# Minibinder interface review: a Flavobacteriales HEXXH motif domain-containing protein

Target, the HEXXH motif domain-containing protein: MEEQFIDISLARHALLFSDESCGIFTTVENKFNHFLEKRFLKFIKENDLEENYEELNAEEKKNLLRTPEVISKLLWQSNFDQNQLKVFFSYAIEMEGAKLKKKFDYAEYSDSSWTLDGSFFISHTGNDNFETFSTPYLADTKIPIDCFSVYNRMNEEHMPKEWLSTTYDYEEAESLTDNLTQIYNGFYPIVKCLIQKHVYALLLRKIPEKENLFTSGSDGEYVGRIVVCNGHTVEDSVIVDALVHEAIHGLLYMIDELNVWQPSREISSEIGRTVISPWSNNSITIRNLVQAIYVWYGLYHFWDKYGVQISETYRNDRLKLISKGFLLLDLNPYKGILNEKTFAELCLIKNGFA

Starting minibinder: RLKRASNDPAYEDLIEAIMIFMGGDGDGDYSGFENDDEQRSELIAVLRFIIEKFFPDDEILDELDDMSLDELKDLLDDLKYS

Predicted complex (target, then binder):
Amino acid sequence: MEEQFIDISLARHALLFSDESCGIFTTVENKFNHFLEKRFLKFIKENDLEENYEELNAEEKKNLLRTPEVISKLLWQSNFDQNQLKVFFSYAIEMEGAKLKKKFDYAEYSDSSWTLDGSFFISHTGNDNFETFSTPYLADTKIPIDCFSVYNRMNEEHMPKEWLSTTYDYEEAESLTDNLTQIYNGFYPIVKCLIQKHVYALLLRKIPEKENLFTSGSDGEYVGRIVVCNGHTVEDSVIVDALVHEAIHGLLYMIDELNVWQPSREISSEIGRTVISPWSNNSITIRNLVQAIYVWYGLYHFWDKYGVQISETYRNDRLKLISKGFLLLDLNPYKGILNEKTFAELCLIKNGFA
Amino acid sequence: RLKRASNDPAYEDLIEAIMIFMGGDGDGDYSGFENDDEQRSELIAVLRFIIEKFFPDDEILDELDDMSLDELKDLLDDLKYS
Repeated sequence: MEEQFIDISLARHALLFSDESCGIFTTVENKFNHFLEKRFLKFIKENDLEENYEELNAEEKKNLLRTPEVISKLLWQSNFDQNQLKVFFSYAIEMEGAKLKKKFDYAEYSDSSWTLDGSFFISHTGNDNFETFSTPYLADTKIPIDCFSVYNRMNEEHMPKEWLSTTYDYEEAESLTDNLTQIYNGFYPIVKCLIQKHVYALLLRKIPEKENLFTSGSDGEYVGRIVVCNGHTVEDSVIVDALVHEAIHGLLYMIDELNVWQPSREISSEIGRTVISPWSNNSITIRNLVQAIYVWYGLYHFWDKYGVQISETYRNDRLKLISKGFLLLDLNPYKGILNEKTFAELCLIKNGFA
Repeated sequence: RLKRASNDPAYEDLIEAIMIFMGGDGDGDYSGFENDDEQRSELIAVLRFIIEKFFPDDEILDELDDMSLDELKDLLDDLKYS
């Protein structure tokens, strides 16, 4: 029963970008949110946070479970000191409530603070008054675009000087945010559905010493968080590819919490980076390979169905790269490492390109 | 091998930022580096910074310049995952 929360075949069907795909995206998110809510309510009850939590309305309570930093602490709860978690969740509850109330009393915090999702800056103005202002949301969604928060920037005490991020100025941030909104508004409803269900925050970093380096990423410890470094330096087609790429990872991270379908991170680490990606030529782990197979499979169907009106040249280059990689992919070495259901699903995906 | 310092938020933020900058959990398509030698050089610099900060007496500091890119990525994984 517990192993049946999500049938792994749903990932293969969802990433066809067919009529049924949005229903699958929605089902996965709903089950993931239910899983998170159960863990959160248990923690709240056991740590005397019920009074603070019950002061939130229904939407504020929902927004907490769409905050990647909150999700991370819930998923990795056993790795943290319980008193530190209590302080963290107490802060998260108060900051979420402060977004619309324009008033909070935090003796433990500075006179000004960002919300954990990077969506609001709250500045104390005296006499129990606060000024707030928000970073933009992605089009008409509730996905914050964080260009400015301290949670987005790397601290010089934490990073070498060459890797330090700076804020975008307001004109740069507005231009990048407007471009992201135009890209999003141009997506077909099924693609919007993927993003709405599996992306909870966009973190936009400017790293001026590395301006020639564009990168994007996501991590299973921060489900729903997409990080884009130097996104102002690339064409729209690259941003489109990165957004869909990272949103598919978001889907897969949610499934990973609902089904045991991959080797553990411990086992993957012990095997090491022994796989050469047929798409990037990078040395990767077996978990990276499983993720990559589904991501490239989904990107193929995205570019095939929706890519012409974005860029026919970019589309054709991506379809060629993806197809070639699947033809070169040899799954046989991993049969004994992957469970039987996962191996069979990967074979079905690969054989679709034969 | 080195273990993640689970109770230091600065450590966790630093490791996370580096993992994403180096290509995240996927196959590294968006890592941004032009070649392996450039990626290796940058990863050595960052790993030295982390290890000097959190594990200053570790003998691996003397080994970083002799490690391959694959070995350096394995070390970064070890620092993140226990």

The site includes a largely hydrophobic stretch of the target, running through M154, M159, W163, I207 and V227, which the binder meets with helices 1 and 2. The acidic loop after helix 1 reaches toward the target's H245, Y253 and N288, and helix 4 lies by its R273. All structures and outcomes here are predicted, and none is measured.

Mutations are always in the binder. Each candidate is built on, and compared with, the parent, meaning the best design so far.

## Helix 1 and its flanking contacts

Candidate 1 carries F21Q, E42K and K53R, and predicted affinity falls far below the parent's. In the parent, F21 nestles among the target's W163, I207, L213 and T215, E42 bonds to target W163 and K210, and K53 only grazes the target. The mutant has no reliable pose. A polar amide may suit the hydrophobic patch poorly, but its effect cannot be separated from the others.

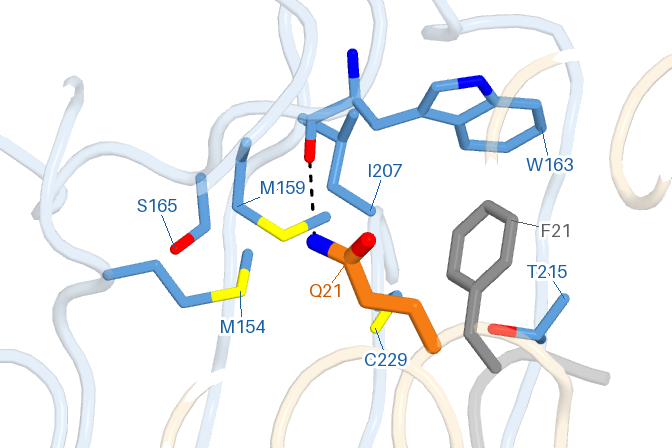
F21Q beside target W163, I207 and T215, with the old side chain gray, the new one orange and target residues blue. Here and below, any dashes link polar atoms that lie close in one sampled model; the text goes by what most predictions agree on, which may be fewer bonds.

As a result of I20S and D78H, candidate 2 has lower predicted affinity and an uncertain pose. I20 rests on the target's G217 and V227, whereas D78 hardly reaches its S269. Losing hydrophobic bulk at position 20 is the likelier cause.

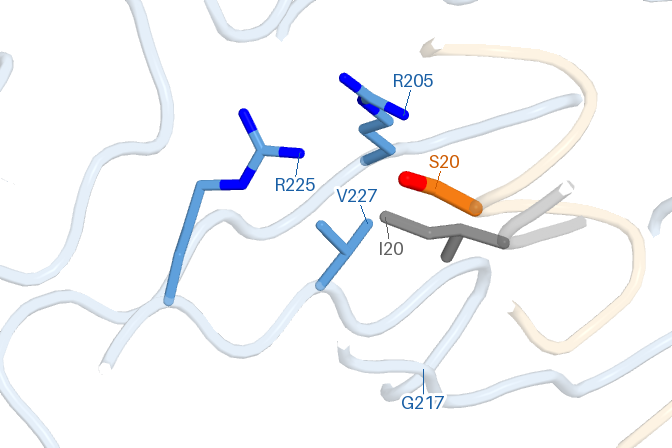
I20S near target G217 and V227.

Consider R4V with I20Y, in candidate 3, which is expected to worsen binding. Again no pose is dependable. Valine cannot keep R4's salt bridge to target E221, and tyrosine may be too large for the spot isoleucine fills.

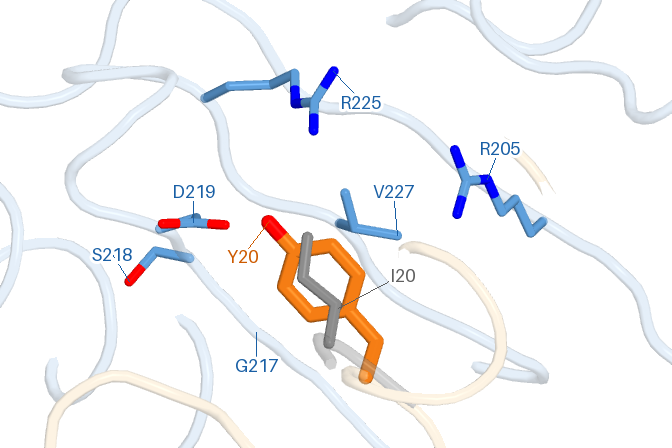
I20Y near target G217, R225 and V227.

If D25T and E42K are introduced, as in candidate 4, binding is predicted to weaken sharply. The parent's D25 hydrogen-bonds to target Y253 and the G220 backbone, despite the like charge of D219 nearby. Both mutations remove a bonded carboxylate, but without a trustworthy pose neither can be singled out.

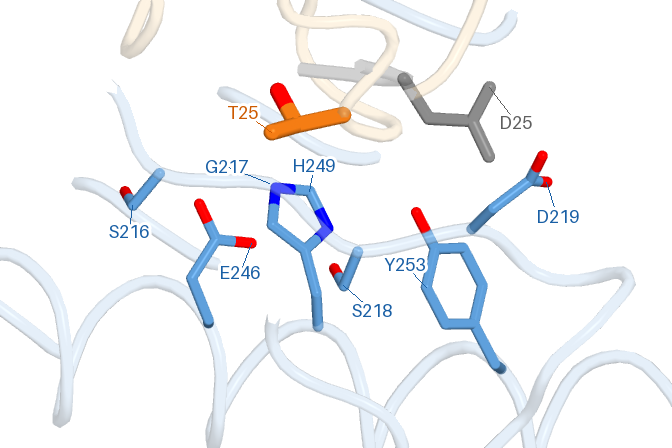
D25T near target D219, H249 and Y253.

For candidate 5, with D13F, E16D and M22F, modelled affinity improves on the parent's. D13 only brushes target Y222, whereas F13 lies against Y151, R153 and M154. F22 reaches target W163, where methionine has no steady contact, and D16 keeps the salt bridge to target R225. Added aromatic packing plausibly explains the gain. This becomes the parent.

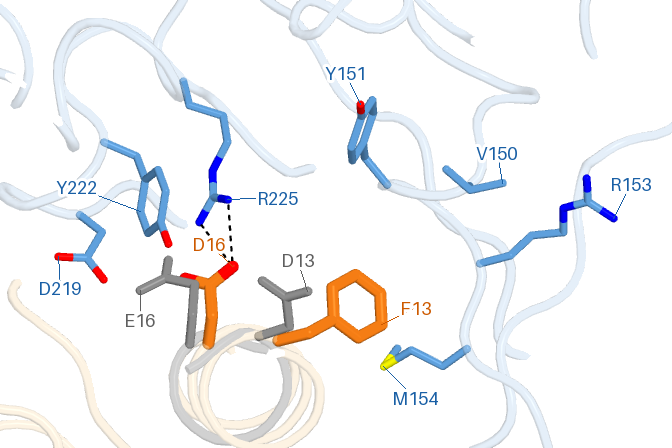
E16D and D13F with target Y151, M154 and R225.

With F21I and D27Q, candidate 6's predicted affinity holds. I21 keeps the target's W163 and I207 but loses L213, T215 and C229. Q27 gives up aspartate's hydrogen bonds to target S277, S280 and W296. The contacts do not explain why these losses cost so little. The parent stays.

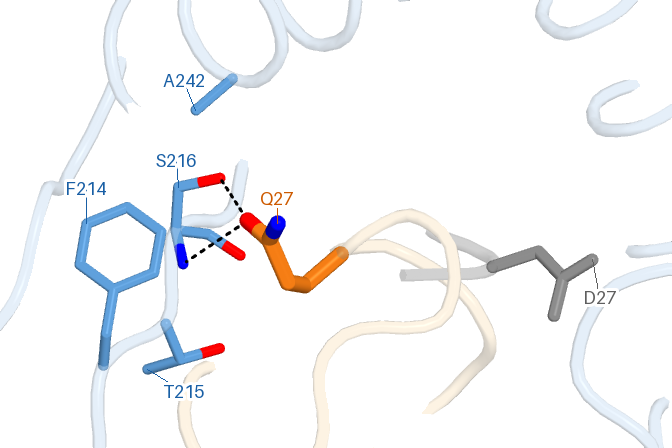
D27Q near target F214, T215 and S216, with the old binder laid onto the new pose.

## Helices 2 and 4 and the acidic loop

Candidate 7 combines E38L and E42K, which are expected to worsen binding greatly, and its pose is unresolved. The parent's E38 scarcely meets target N212, so suspicion falls on losing E42's bonds to W163 and K210. Every candidate so far with E42K drops steeply, though never with that mutation alone.

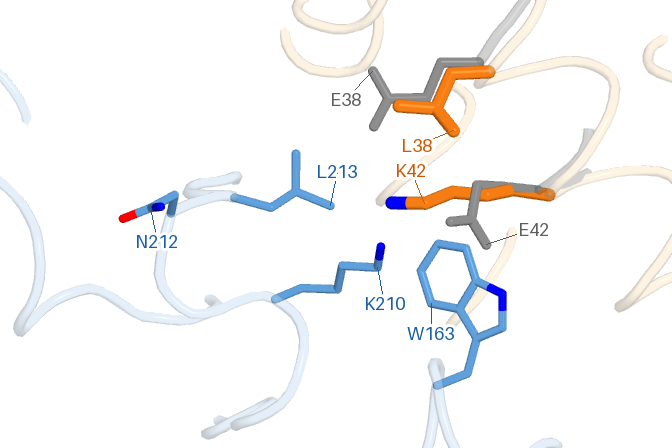
E42K and E38L near target W163, K210 and N212.

When I18M and K80N are introduced in candidate 8, predicted binding weakens. The pose shifts, and residue 18 leaves target M159 to graze R273. Neutral N80 loses lysine's salt bridges to target D219 and E221. Either change could unseat the binder.

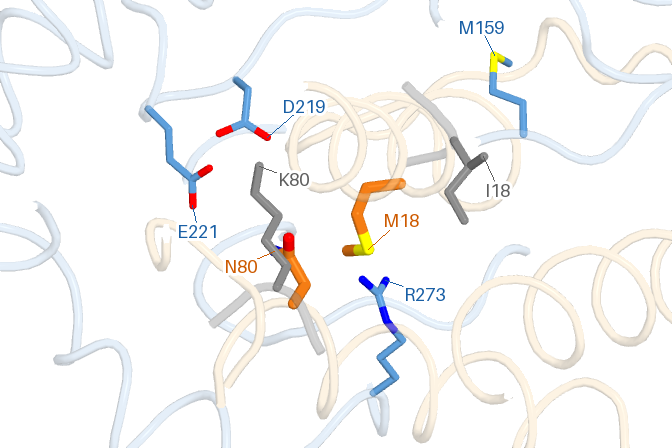
K80N and I18M with target M159, D219, E221 and R273.

Candidate 9, with V46Y and F49H, shows a large rise in computed affinity. Valine contacts only target W163, while Y46 spans W163 and P160. H49 gives up phenylalanine's packing on target H158 and M159, but keeps P160 and hydrogen-bonds to the H158 backbone. This loop seems to favor a broad ring paired with a polar one. Both mutations pass into the new parent.

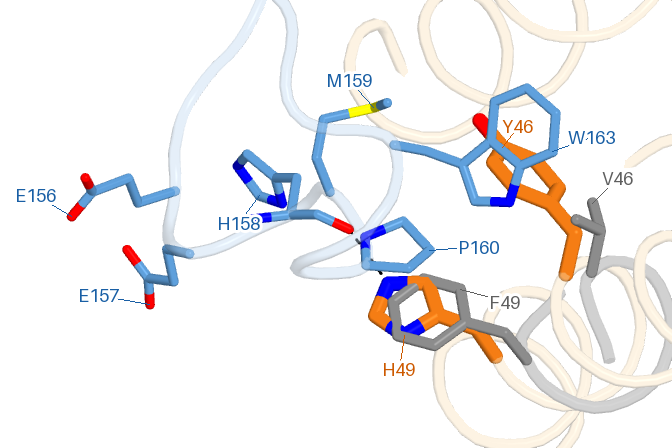
F49H and V46Y with target H158, P160 and W163.

F13A and K80R lower predicted affinity in candidate 10. A13 still touches target M154 but no longer M159. R80 retains both salt bridges and reaches target Y222, yet approaches the positive R225. Reduced packing, repulsion or both may be responsible.

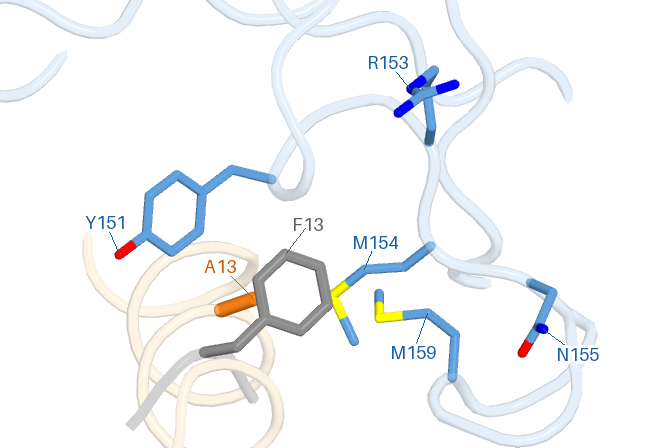
F13A near target Y151, M154 and M159.

Take D25T, Y30V and K73Y, in candidate 11, which are predicted to worsen binding severely. T25 loses the hydrogen bond to target Y253. V30 forfeits tyrosine's packing around target F214 and V238 and its hydrogen bonds to D241 and the A242 backbone. Y73, like the lysine before it, leans on target R273, so the loop mutations probably do the damage.

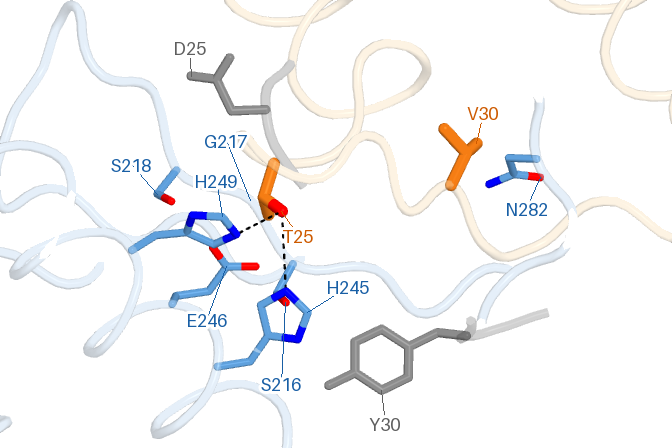
D25T and Y30V near target H245, H249 and N282.

## The N-terminal loop and the face toward W163

If A5I and S6Y are introduced, giving candidate 12, modelled binding improves. Residue 5 has no steady target contact in either form. S6 only skims target N79, while Y6 settles against N79 and F80, suggesting that the ring supplies the gain. This becomes the parent.

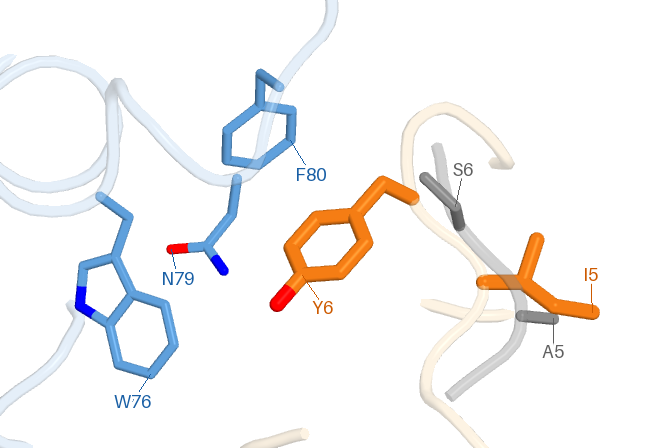
S6Y and A5I near target W76, N79 and F80.

For I18L with F22Y, in candidate 13, the prediction is a steep decline in affinity. Both residues still contact target W163. Elsewhere, I20 loses packing against target T215, and E42 against W163. These modest changes do not account for so large a drop.

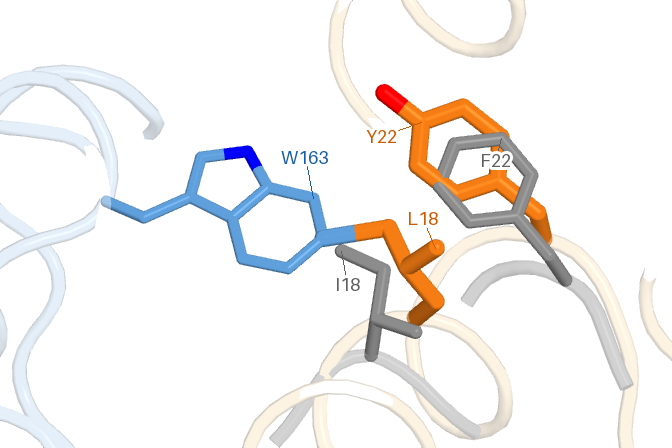
F22Y and I18L beside target W163.

After N7D and F22L, candidate 14's computed affinity is about unchanged. Residue 7 stays against target F80 and Q84, moving its hydrogen bond from Q84 to the D81 backbone. L22 loses touch with target W163, so that contact may be dispensable. The parent is kept.

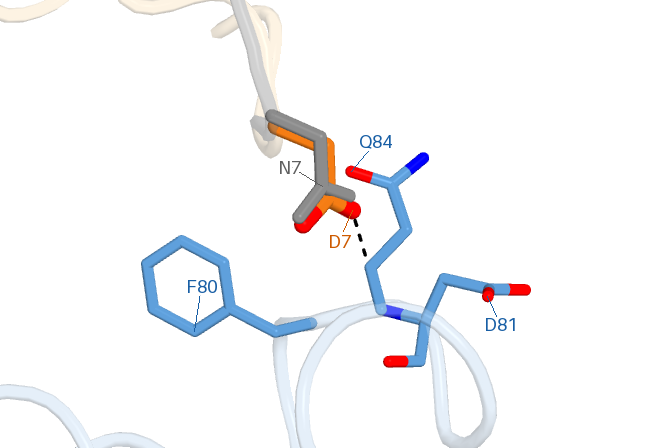
N7D with target F80, D81 and Q84.

Consider F13S, A17L and D70A, in candidate 15, which are expected to make binding much worse. Serine abandons F13's packing on target V150, Y151 and M154. L17 trades target M159 for M154, I207 and C229, and A70 loses the hydrogen bond to target S283. The loss of the ring fits candidate 10, though crowding by leucine may contribute.

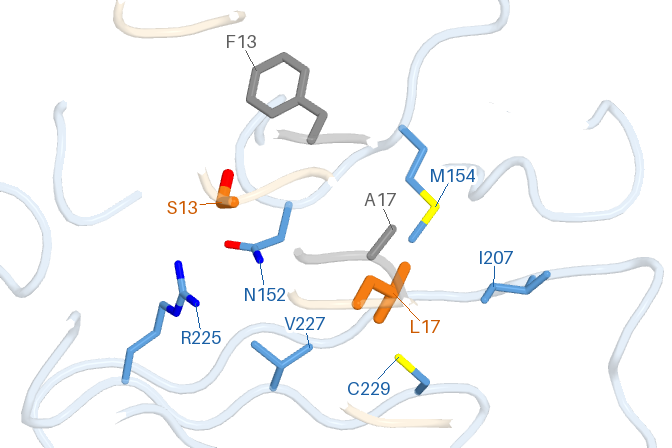
F13S and A17L near target M154, I207 and C229, with the old binder laid onto the new pose.

If F21M, E42R and D70R are introduced, as in candidate 16, predicted binding stays about the same. M21 keeps only target I207, and R70 lies against target R273 and S283. R42 loses glutamate's bonds and sits near the target's positive K210, but pairs with its E209, while binder E38 takes over K210. This possible compensation means that charge reversal alone cannot explain the E42K results. The parent stands.

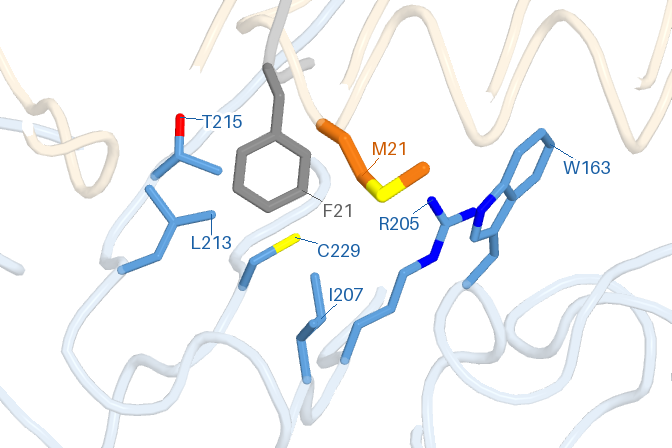
F21M near target W163, I207 and L213.

## What the target asks of a binder

The best design is candidate 12, carrying A5I, S6Y, D13F, E16D, M22F, V46Y and F49H. It is predicted to bind far better than the start, with a confidently modelled interface.

Its sequence: RLKRIYNDPAYEFLIDAIMIFFGGDGDGDYSGFENDDEQRSELIAYLRHIIEKFFPDDEILDELDDMSLDELKDLLDDLKYS

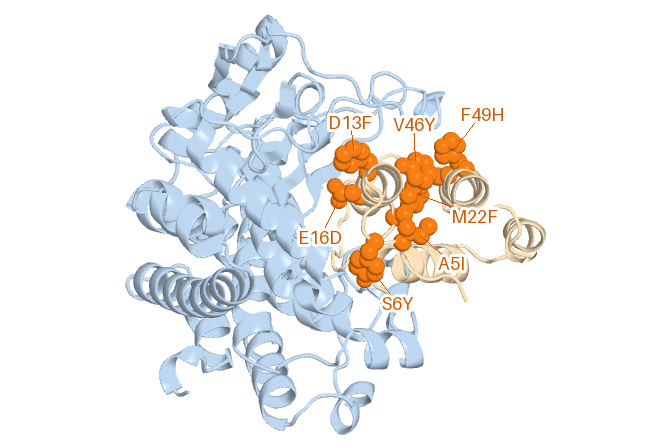
The whole final complex, with the target pale blue, the binder pale orange and side chains that differ from the start as orange spheres.

The predictions favor aromatic cover of the target's hydrophobic surface: binder F13 against Y151 and M154, Y46 across P160 and W163, and Y6 against F80. Binder H49 adds a hydrogen bond to the target's H158 backbone. Isoleucine is the favored side chain at binder positions 18 and 20. Position 21 appears to need a hydrophobic residue, with phenylalanine, isoleucine and methionine all tolerated.

On the polar side, they favor keeping binder D25 by target Y253, R265 and R287, and Y30 by D241. Binder E42 complements target K210, and binder K80 complements D219 and E221. Binder positions 7, 27 and 70 look more forgiving.

They disfavor small residues at 13, serine or tyrosine at 20, glutamine at 21, threonine at 25, valine at 30, lysine at 42, and I18L combined with F22Y. No mutation is tested alone, so each assignment to a single position remains an inference.